A phenylalanine, with its broad, oily ring, sits on a helix of the Nif11 domain-containing protein from Synechococcales. That protein is our target, and the binder is a nanobody, mutated step by step by a script.

The target sequence: MASDQFYLFAALASFSTEIQEKLRRVQTPEAILEIAAQHGYEITLEQLSYYADRLNGEHWIWVNKGEAWRKRFFAKERQLDLQSA

The starting nanobody: QVQLQESGGGLVQAGGSLRLSCAASGRNSRMYGAAWFRQTPGKEREFVAAIHVEQSRPLYADSVKGRLTISRGNAKNTVSLQMNVLKPDDTAVYYCAALRRGDKPRFDYWGQGTQVTVSS

Predicted structure:
């Protein structure tokens, strides 16, 4: 169930310029979860992080930024930053 | 209530072809998009192809590019997956999911799956 929702959201994102524009503006992985939820898909940070290297569309903010950038984008350090706010 | 009916699965020799079809029925059954997934036992379900019907814009997984063609059908509420040059690795249960227009467009409807078996 959960993996199906991830792949279905990824497919929807591939066809929708509206979703692609939203995805290009995200600053956090949680913002991507919010976009998915707006379209009825419940995906998790674990799924997104796990499959991120299989996503190659430019609308995914980490594509073309290198592996180090992608790992930092998903890193637990950001979650600790949320706690410090 | 919308129902999806898949057809066209079966047994085929390597190098052969199959055409899968996905038809939506029921009241308010217009499809604005369709996606095909496939699954072999012990593996995660794999994206195969999708199409946004109004834009006629297909998307394919790398593993099937050049061999599979997704298209809207001639009849309302149908989508087809033409499968050419089939390989044993294409053996799987193929599932259709349908996208309906609405406030929150999503792929809410699924077929029961159809078996495709490619013998070497």

Numbering runs sequentially along each chain, not by an antibody scheme. All structures and binding outcomes here are computational predictions, and none has been measured. Each step mutates the running best, often in its binding loops, CDR1 to CDR3.

## Step 1: Two phenylalanines and a serine

Changing P to F at position 58, L to F at 59 and K to S at 104 is inferior by the score. The first two, in CDR2, had no stable target contact, while K104 in CDR3 only grazed the target's Q38 and H39. The variant cannot be placed reliably, so the cause is unclear.

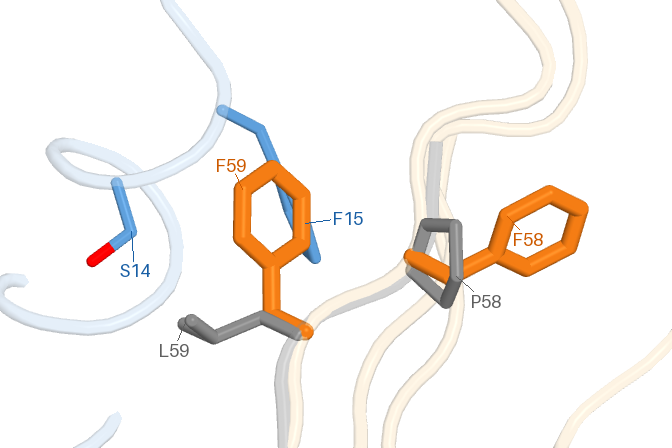
P to F at 58 and L to F at 59, overlaid on the earlier pose, with old side chains gray, new ones orange and target S14 and F15 blue. Here and below, any dashes link polar atoms that lie close in one sampled model; the text goes by what most predictions agree on, which may be fewer bonds.

## Step 2: Neighbors in CDR2

R to K at position 57 with P to T at 58 is superior by the score, and both carry forward. Where arginine skimmed the target's F15, lysine rests against it, plausibly through its hydrocarbon stem. T58 makes no lasting contact, but binder L59 now meets target A10. Either mutation could be responsible.

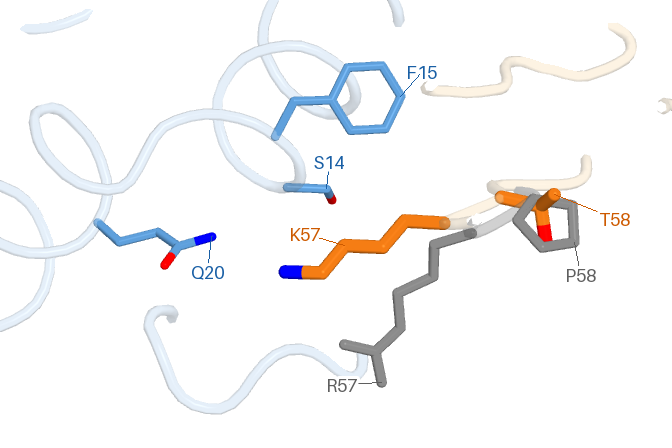
R to K at 57 and P to T at 58, in the new pose beside target S14, F15 and Q20.

## Step 3: Smaller side chains

With H to N at position 52 and K to G at 104, the design is far inferior by the score. H52 lay against the target's F15, whereas K104 hardly reached target Q38. Losing the histidine ring may matter, but no dependable structure emerges to check.

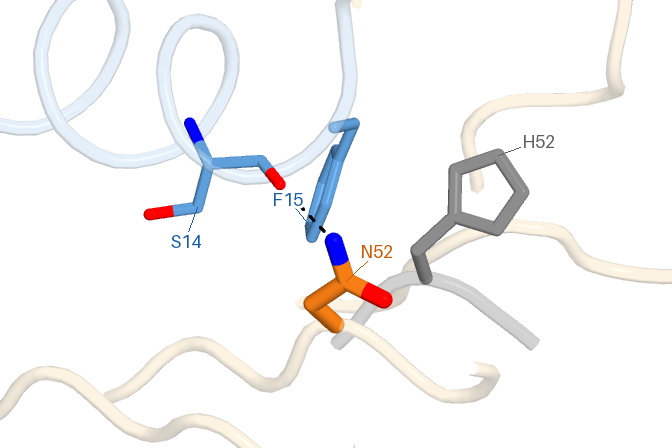
H to N at 52, near target S14 and F15.

## Step 4: Moving a ring within CDR3

L to F at position 99 and F to T at 107 prove superior by the score and join the running best. L99 only brushed the target's L12 and F15; F99 presses against both, plus L8 and A11. T107 gives up the old ring's contacts with target L8, A11 and F15, and its backbone hydrogen bond to Y41. Position 99 may be the better perch for covering this hydrophobic patch.

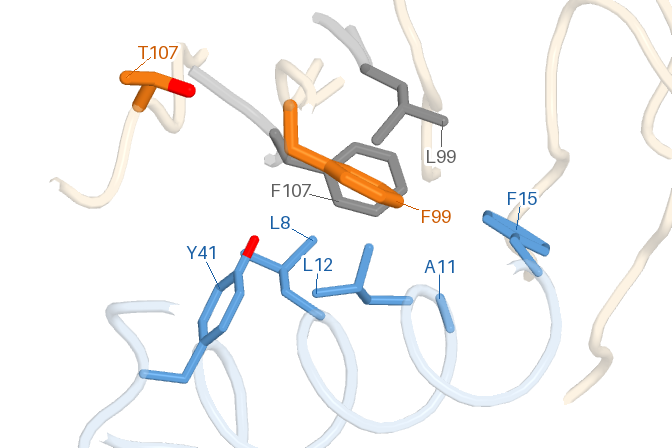
L to F at 99 and F to T at 107, with target L8, A11, L12, F15 and Y41.

## Step 5: Methionine and isoleucine

The pairing of I to M at position 51 and H to I at 52 is far inferior by the score. I51 had marginal contact with the target's F15, while H52 sat against it. No reliable complex is predicted, suggesting that hydrophobicity alone is not enough here.

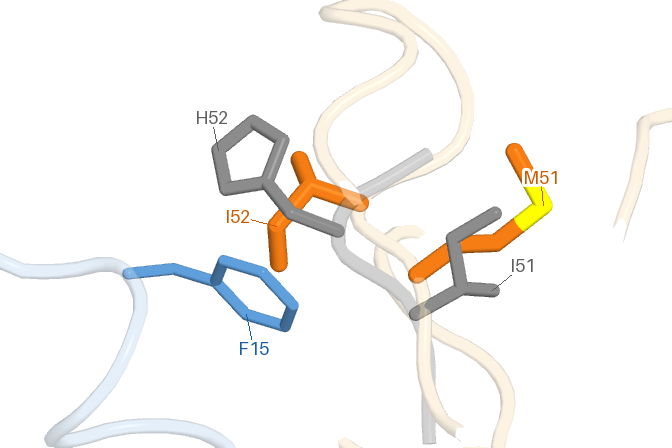
I to M at 51 and H to I at 52, beside target F15.

## Step 6: More bulk in CDR2

Next come A to M at position 50 and K to Y at 57, together far inferior by the score. Little A50 lay just within reach of the target's A11 and F15, and K57 leaned on F15. Larger residues might crowd that ring, though the variant's placement is uncertain.

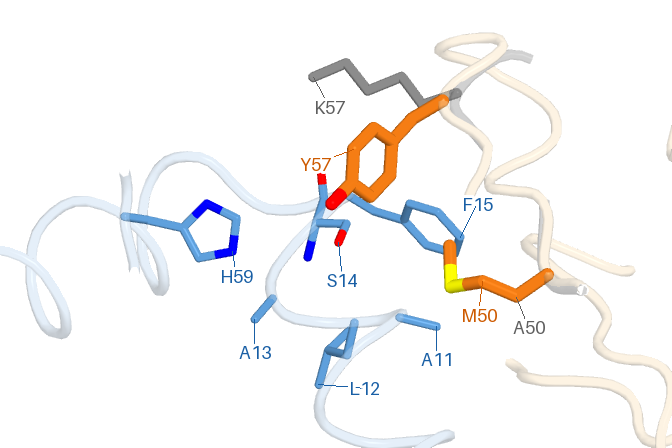
A to M at 50 and K to Y at 57, overlaid on the earlier pose near target A11 and F15.

## Step 7: Two serines

Mutating H to S at position 52 and R to S at 106 leaves the design inferior by the score. S52 still contacts the target's F15, but S106 trades arginine's packing against target G40 and Y41 for a faint touch on Y41. Either smaller side chain could be covering less surface.

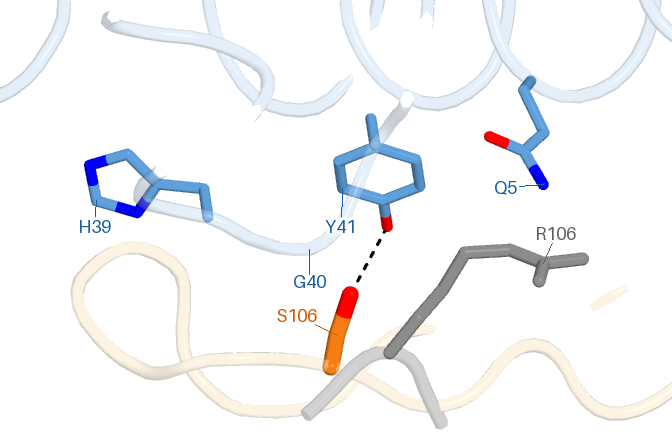
R to S at 106, with target Q5, H39, G40 and Y41.

## Step 8: A ring and a charge

L to F at position 59 plus G to K at 102 is about level by the score, so neither is kept. F59 retains leucine's contacts with the target's A10 and A11 and adds S14 and F15, while K102 loses a glancing contact with target H39. More contact need not improve predicted binding.

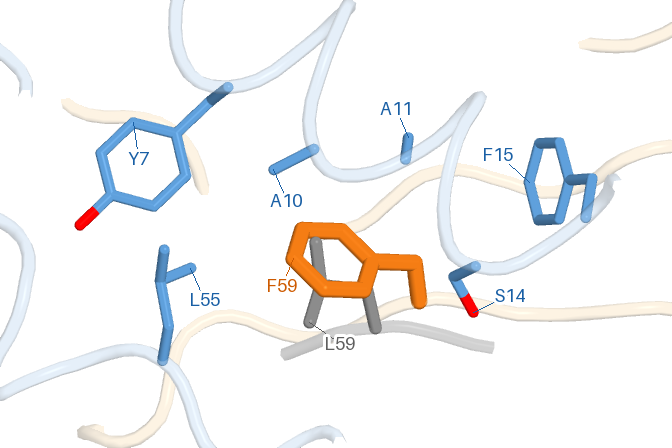
L to F at 59, near target A10, A11, S14 and F15.

## Step 9: Histidine, tyrosine and proline

A variant with K to H at position 57, F to Y at 99 and R to P at 106 is far inferior by the score. All three original residues lay against the target. Tyrosine might bury a hydroxyl in the oily patch, and proline restricts the backbone, but without a trustworthy structure these remain guesses.

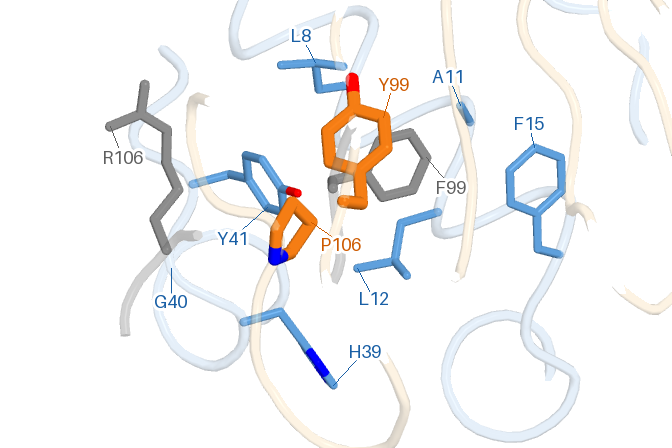
F to Y at 99 and R to P at 106, overlaid on the earlier pose near target L8, L12, G40 and Y41.

## Step 10: Neutral polar residues

G to N at position 33, R to S at 106 and D to T at 108 are far superior by the score, and all carry forward. In CDR1, N33 reaches the target's F15, which glycine did not, while binder F99 leaves that ring. S106 keeps arginine's packing and adds hydrogen bonds to target Y41 and, backbone to backbone, G40. T108 stays against target L8 but drops aspartate's bond to Y41.

Binder K57 also gains a hydrogen bond to the backbone of target F15, and binder R100's backbone gains one to target Y41. The same serine lacked its bonds in step 7, so its value probably depends on its companions.

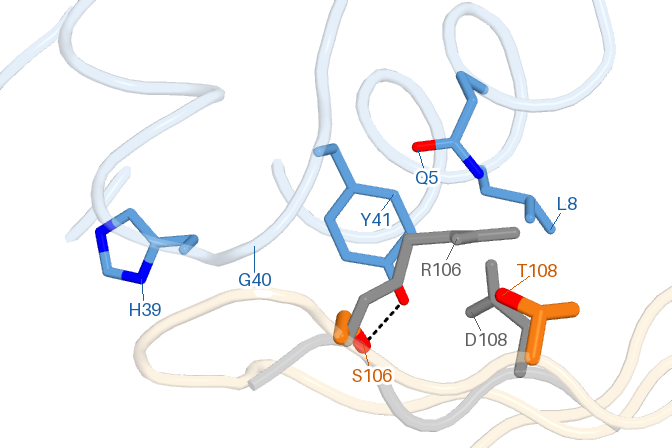
R to S at 106 and D to T at 108, with target L8, G40 and Y41.

## Step 11: Two arginines

Swapping R to S at positions 30 and 101 leaves the score essentially unchanged, and the running best stands. Position 30 has no persistent contact either way. S101 keeps the target's L12 and bonds to its H39, perhaps offsetting arginine's lost I19 contact, S16 hydrogen bond and E18 salt bridge.

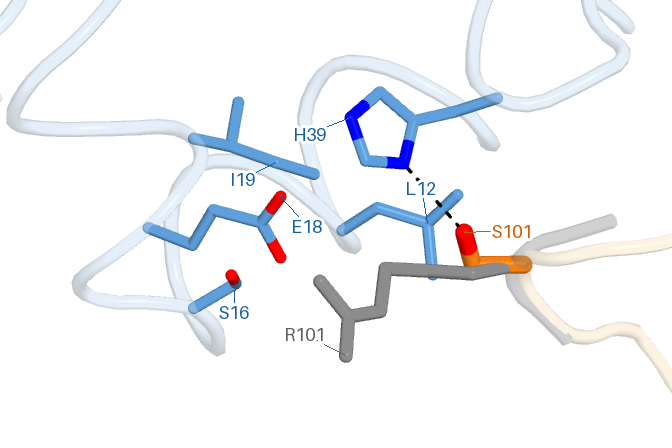
R to S at 101, among target L12, S16, E18, I19 and H39.

## Step 12: Relocating an acid

The combination of L to E at position 59, D to I at 103 and S to T at 106 is far inferior by the score. Glutamate puts a charge where leucine covered the target's A10 and A11, and threonine's extra methyl could disturb serine's bonds to target G40 and Y41. D103 was peripheral. No convincing arrangement emerges to separate these possibilities.

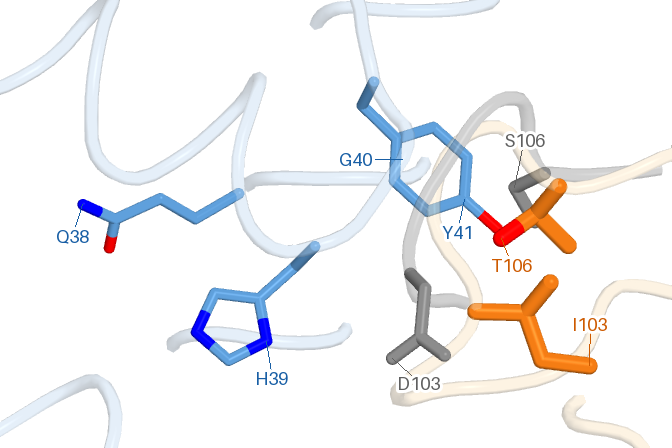
D to I at 103 and S to T at 106, overlaid on the earlier pose beside target Q38 through Y41.

## Step 13: Charges in CDR3

R to G at position 101 with T to E at 108 roughly ties by the score and is not adopted. Glycine gives up arginine's bonds to the target's S16 and E18, and binder R100 loses its bond to target Y41. E108 still touches target L8, and both it and binder S106 bond to target Q5, possibly compensating.

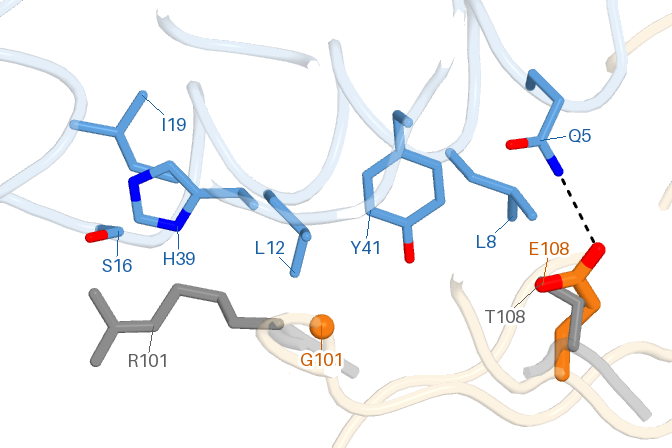
R to G at 101 and T to E at 108, near target Q5, L8, L12 and Y41.

## Step 14: Leucine and tyrosine

After H to L at position 52 and S to Y at 106, the nanobody is far inferior by the score. Leucine removes the ring beside the target's F15, and tyrosine may be too large for serine's place against target G40 and Y41. The predicted complex is too uncertain to tell.

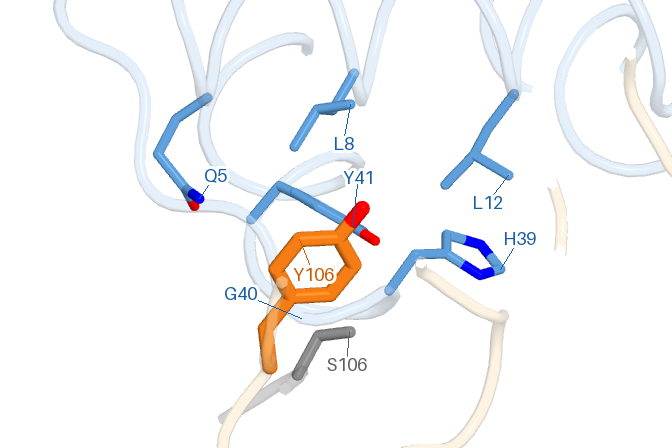
S to Y at 106, overlaid on the earlier pose near target H39, G40 and Y41.

## Step 15: Aspartate, isoleucine and proline

I to D at position 51, T to I at 58 and F to P at 99 come out far inferior by the score. I51 and T58 only grazed the target's F15, but F99 covered its L8, A11 and L12. With no credible placement, lost coverage is one suspect and a charge disturbing the nanobody's core is another.

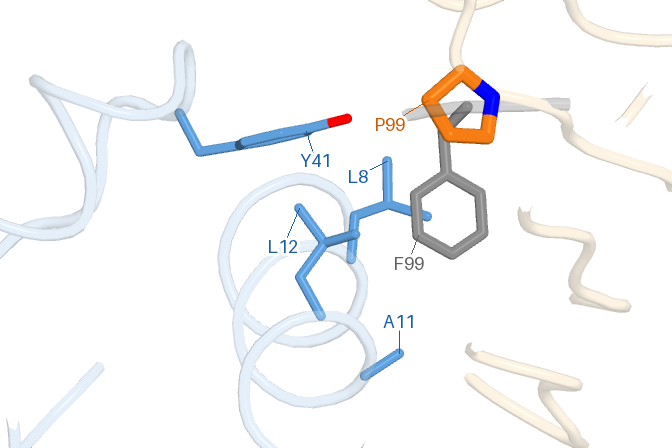
F to P at 99, overlaid on the earlier pose with target L8, A11, L12 and Y41.

## Step 16: Hydroxyl side chains

Changing T to S at position 58, L to Y at 59 and T to S at 108 is far inferior by the score. T58 skimmed the target's F15, L59 covered its A10 and A11, and T108 met its L8. Since step 8 tolerated a ring at 59, tyrosine's hydroxyl or the lost threonine methyls may matter, though no reliable structure shows how.

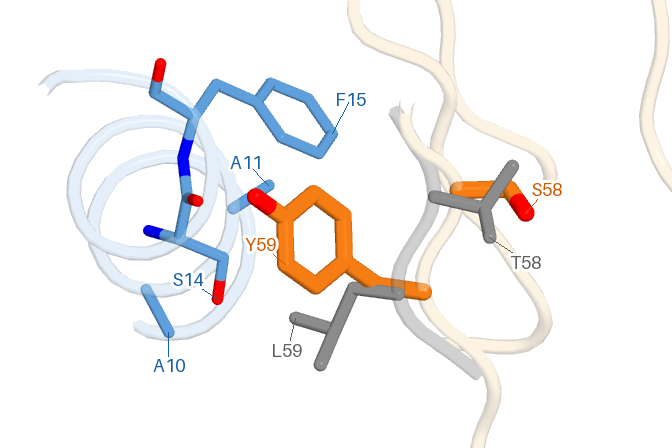
T to S at 58 and L to Y at 59, overlaid on the earlier pose near target A10, A11, S14 and F15.

## What the target wants

The overall best comes from step 10, includes the mutations of steps 2 and 4, and is far superior to the start by the score, with a confidently predicted interface.

Its sequence: QVQLQESGGGLVQAGGSLRLSCAASGRNSRMYNAAWFRQTPGKEREFVAAIHVEQSKTLYADSVKGRLTISRGNAKNTVSLQMNVLKPDDTAVYYCAAFRRGDKPSTTYWGQGTQVTVSS

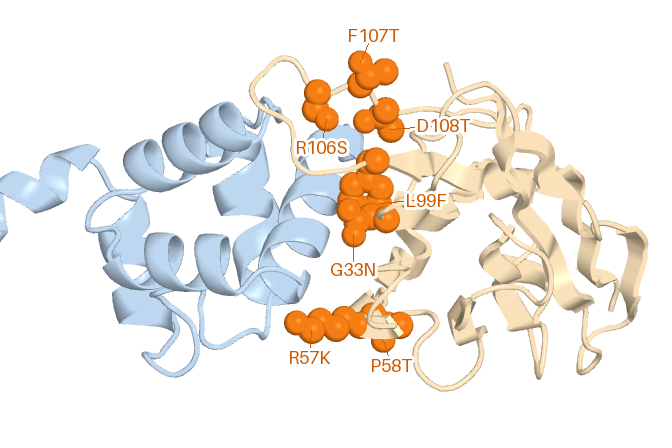
The final complex, with the target pale blue, the binder pale orange and side chains changed from the start as orange spheres.

The predictions favor surrounding the target's F15 with binder N33, a small A50, H52 and K57. They favor hydrophobic cover nearby: phenylalanine at binder position 99 over target L8, A11 and L12, and leucine or phenylalanine at 59 over A10 and A11. A small, polar S106 suits the target's G40 and Y41, at least alongside binder N33 and T108. In the unmutated framework, F37 and F47 meet target Y7, and R45 forms a salt bridge with target D4.

Binder position 101 appears forgiving. The predictions argue against replacing H52, adding bulk at 50 and 57, putting a charge at 59, or exchanging F99 or S106, although each warning comes from mutations made in combination.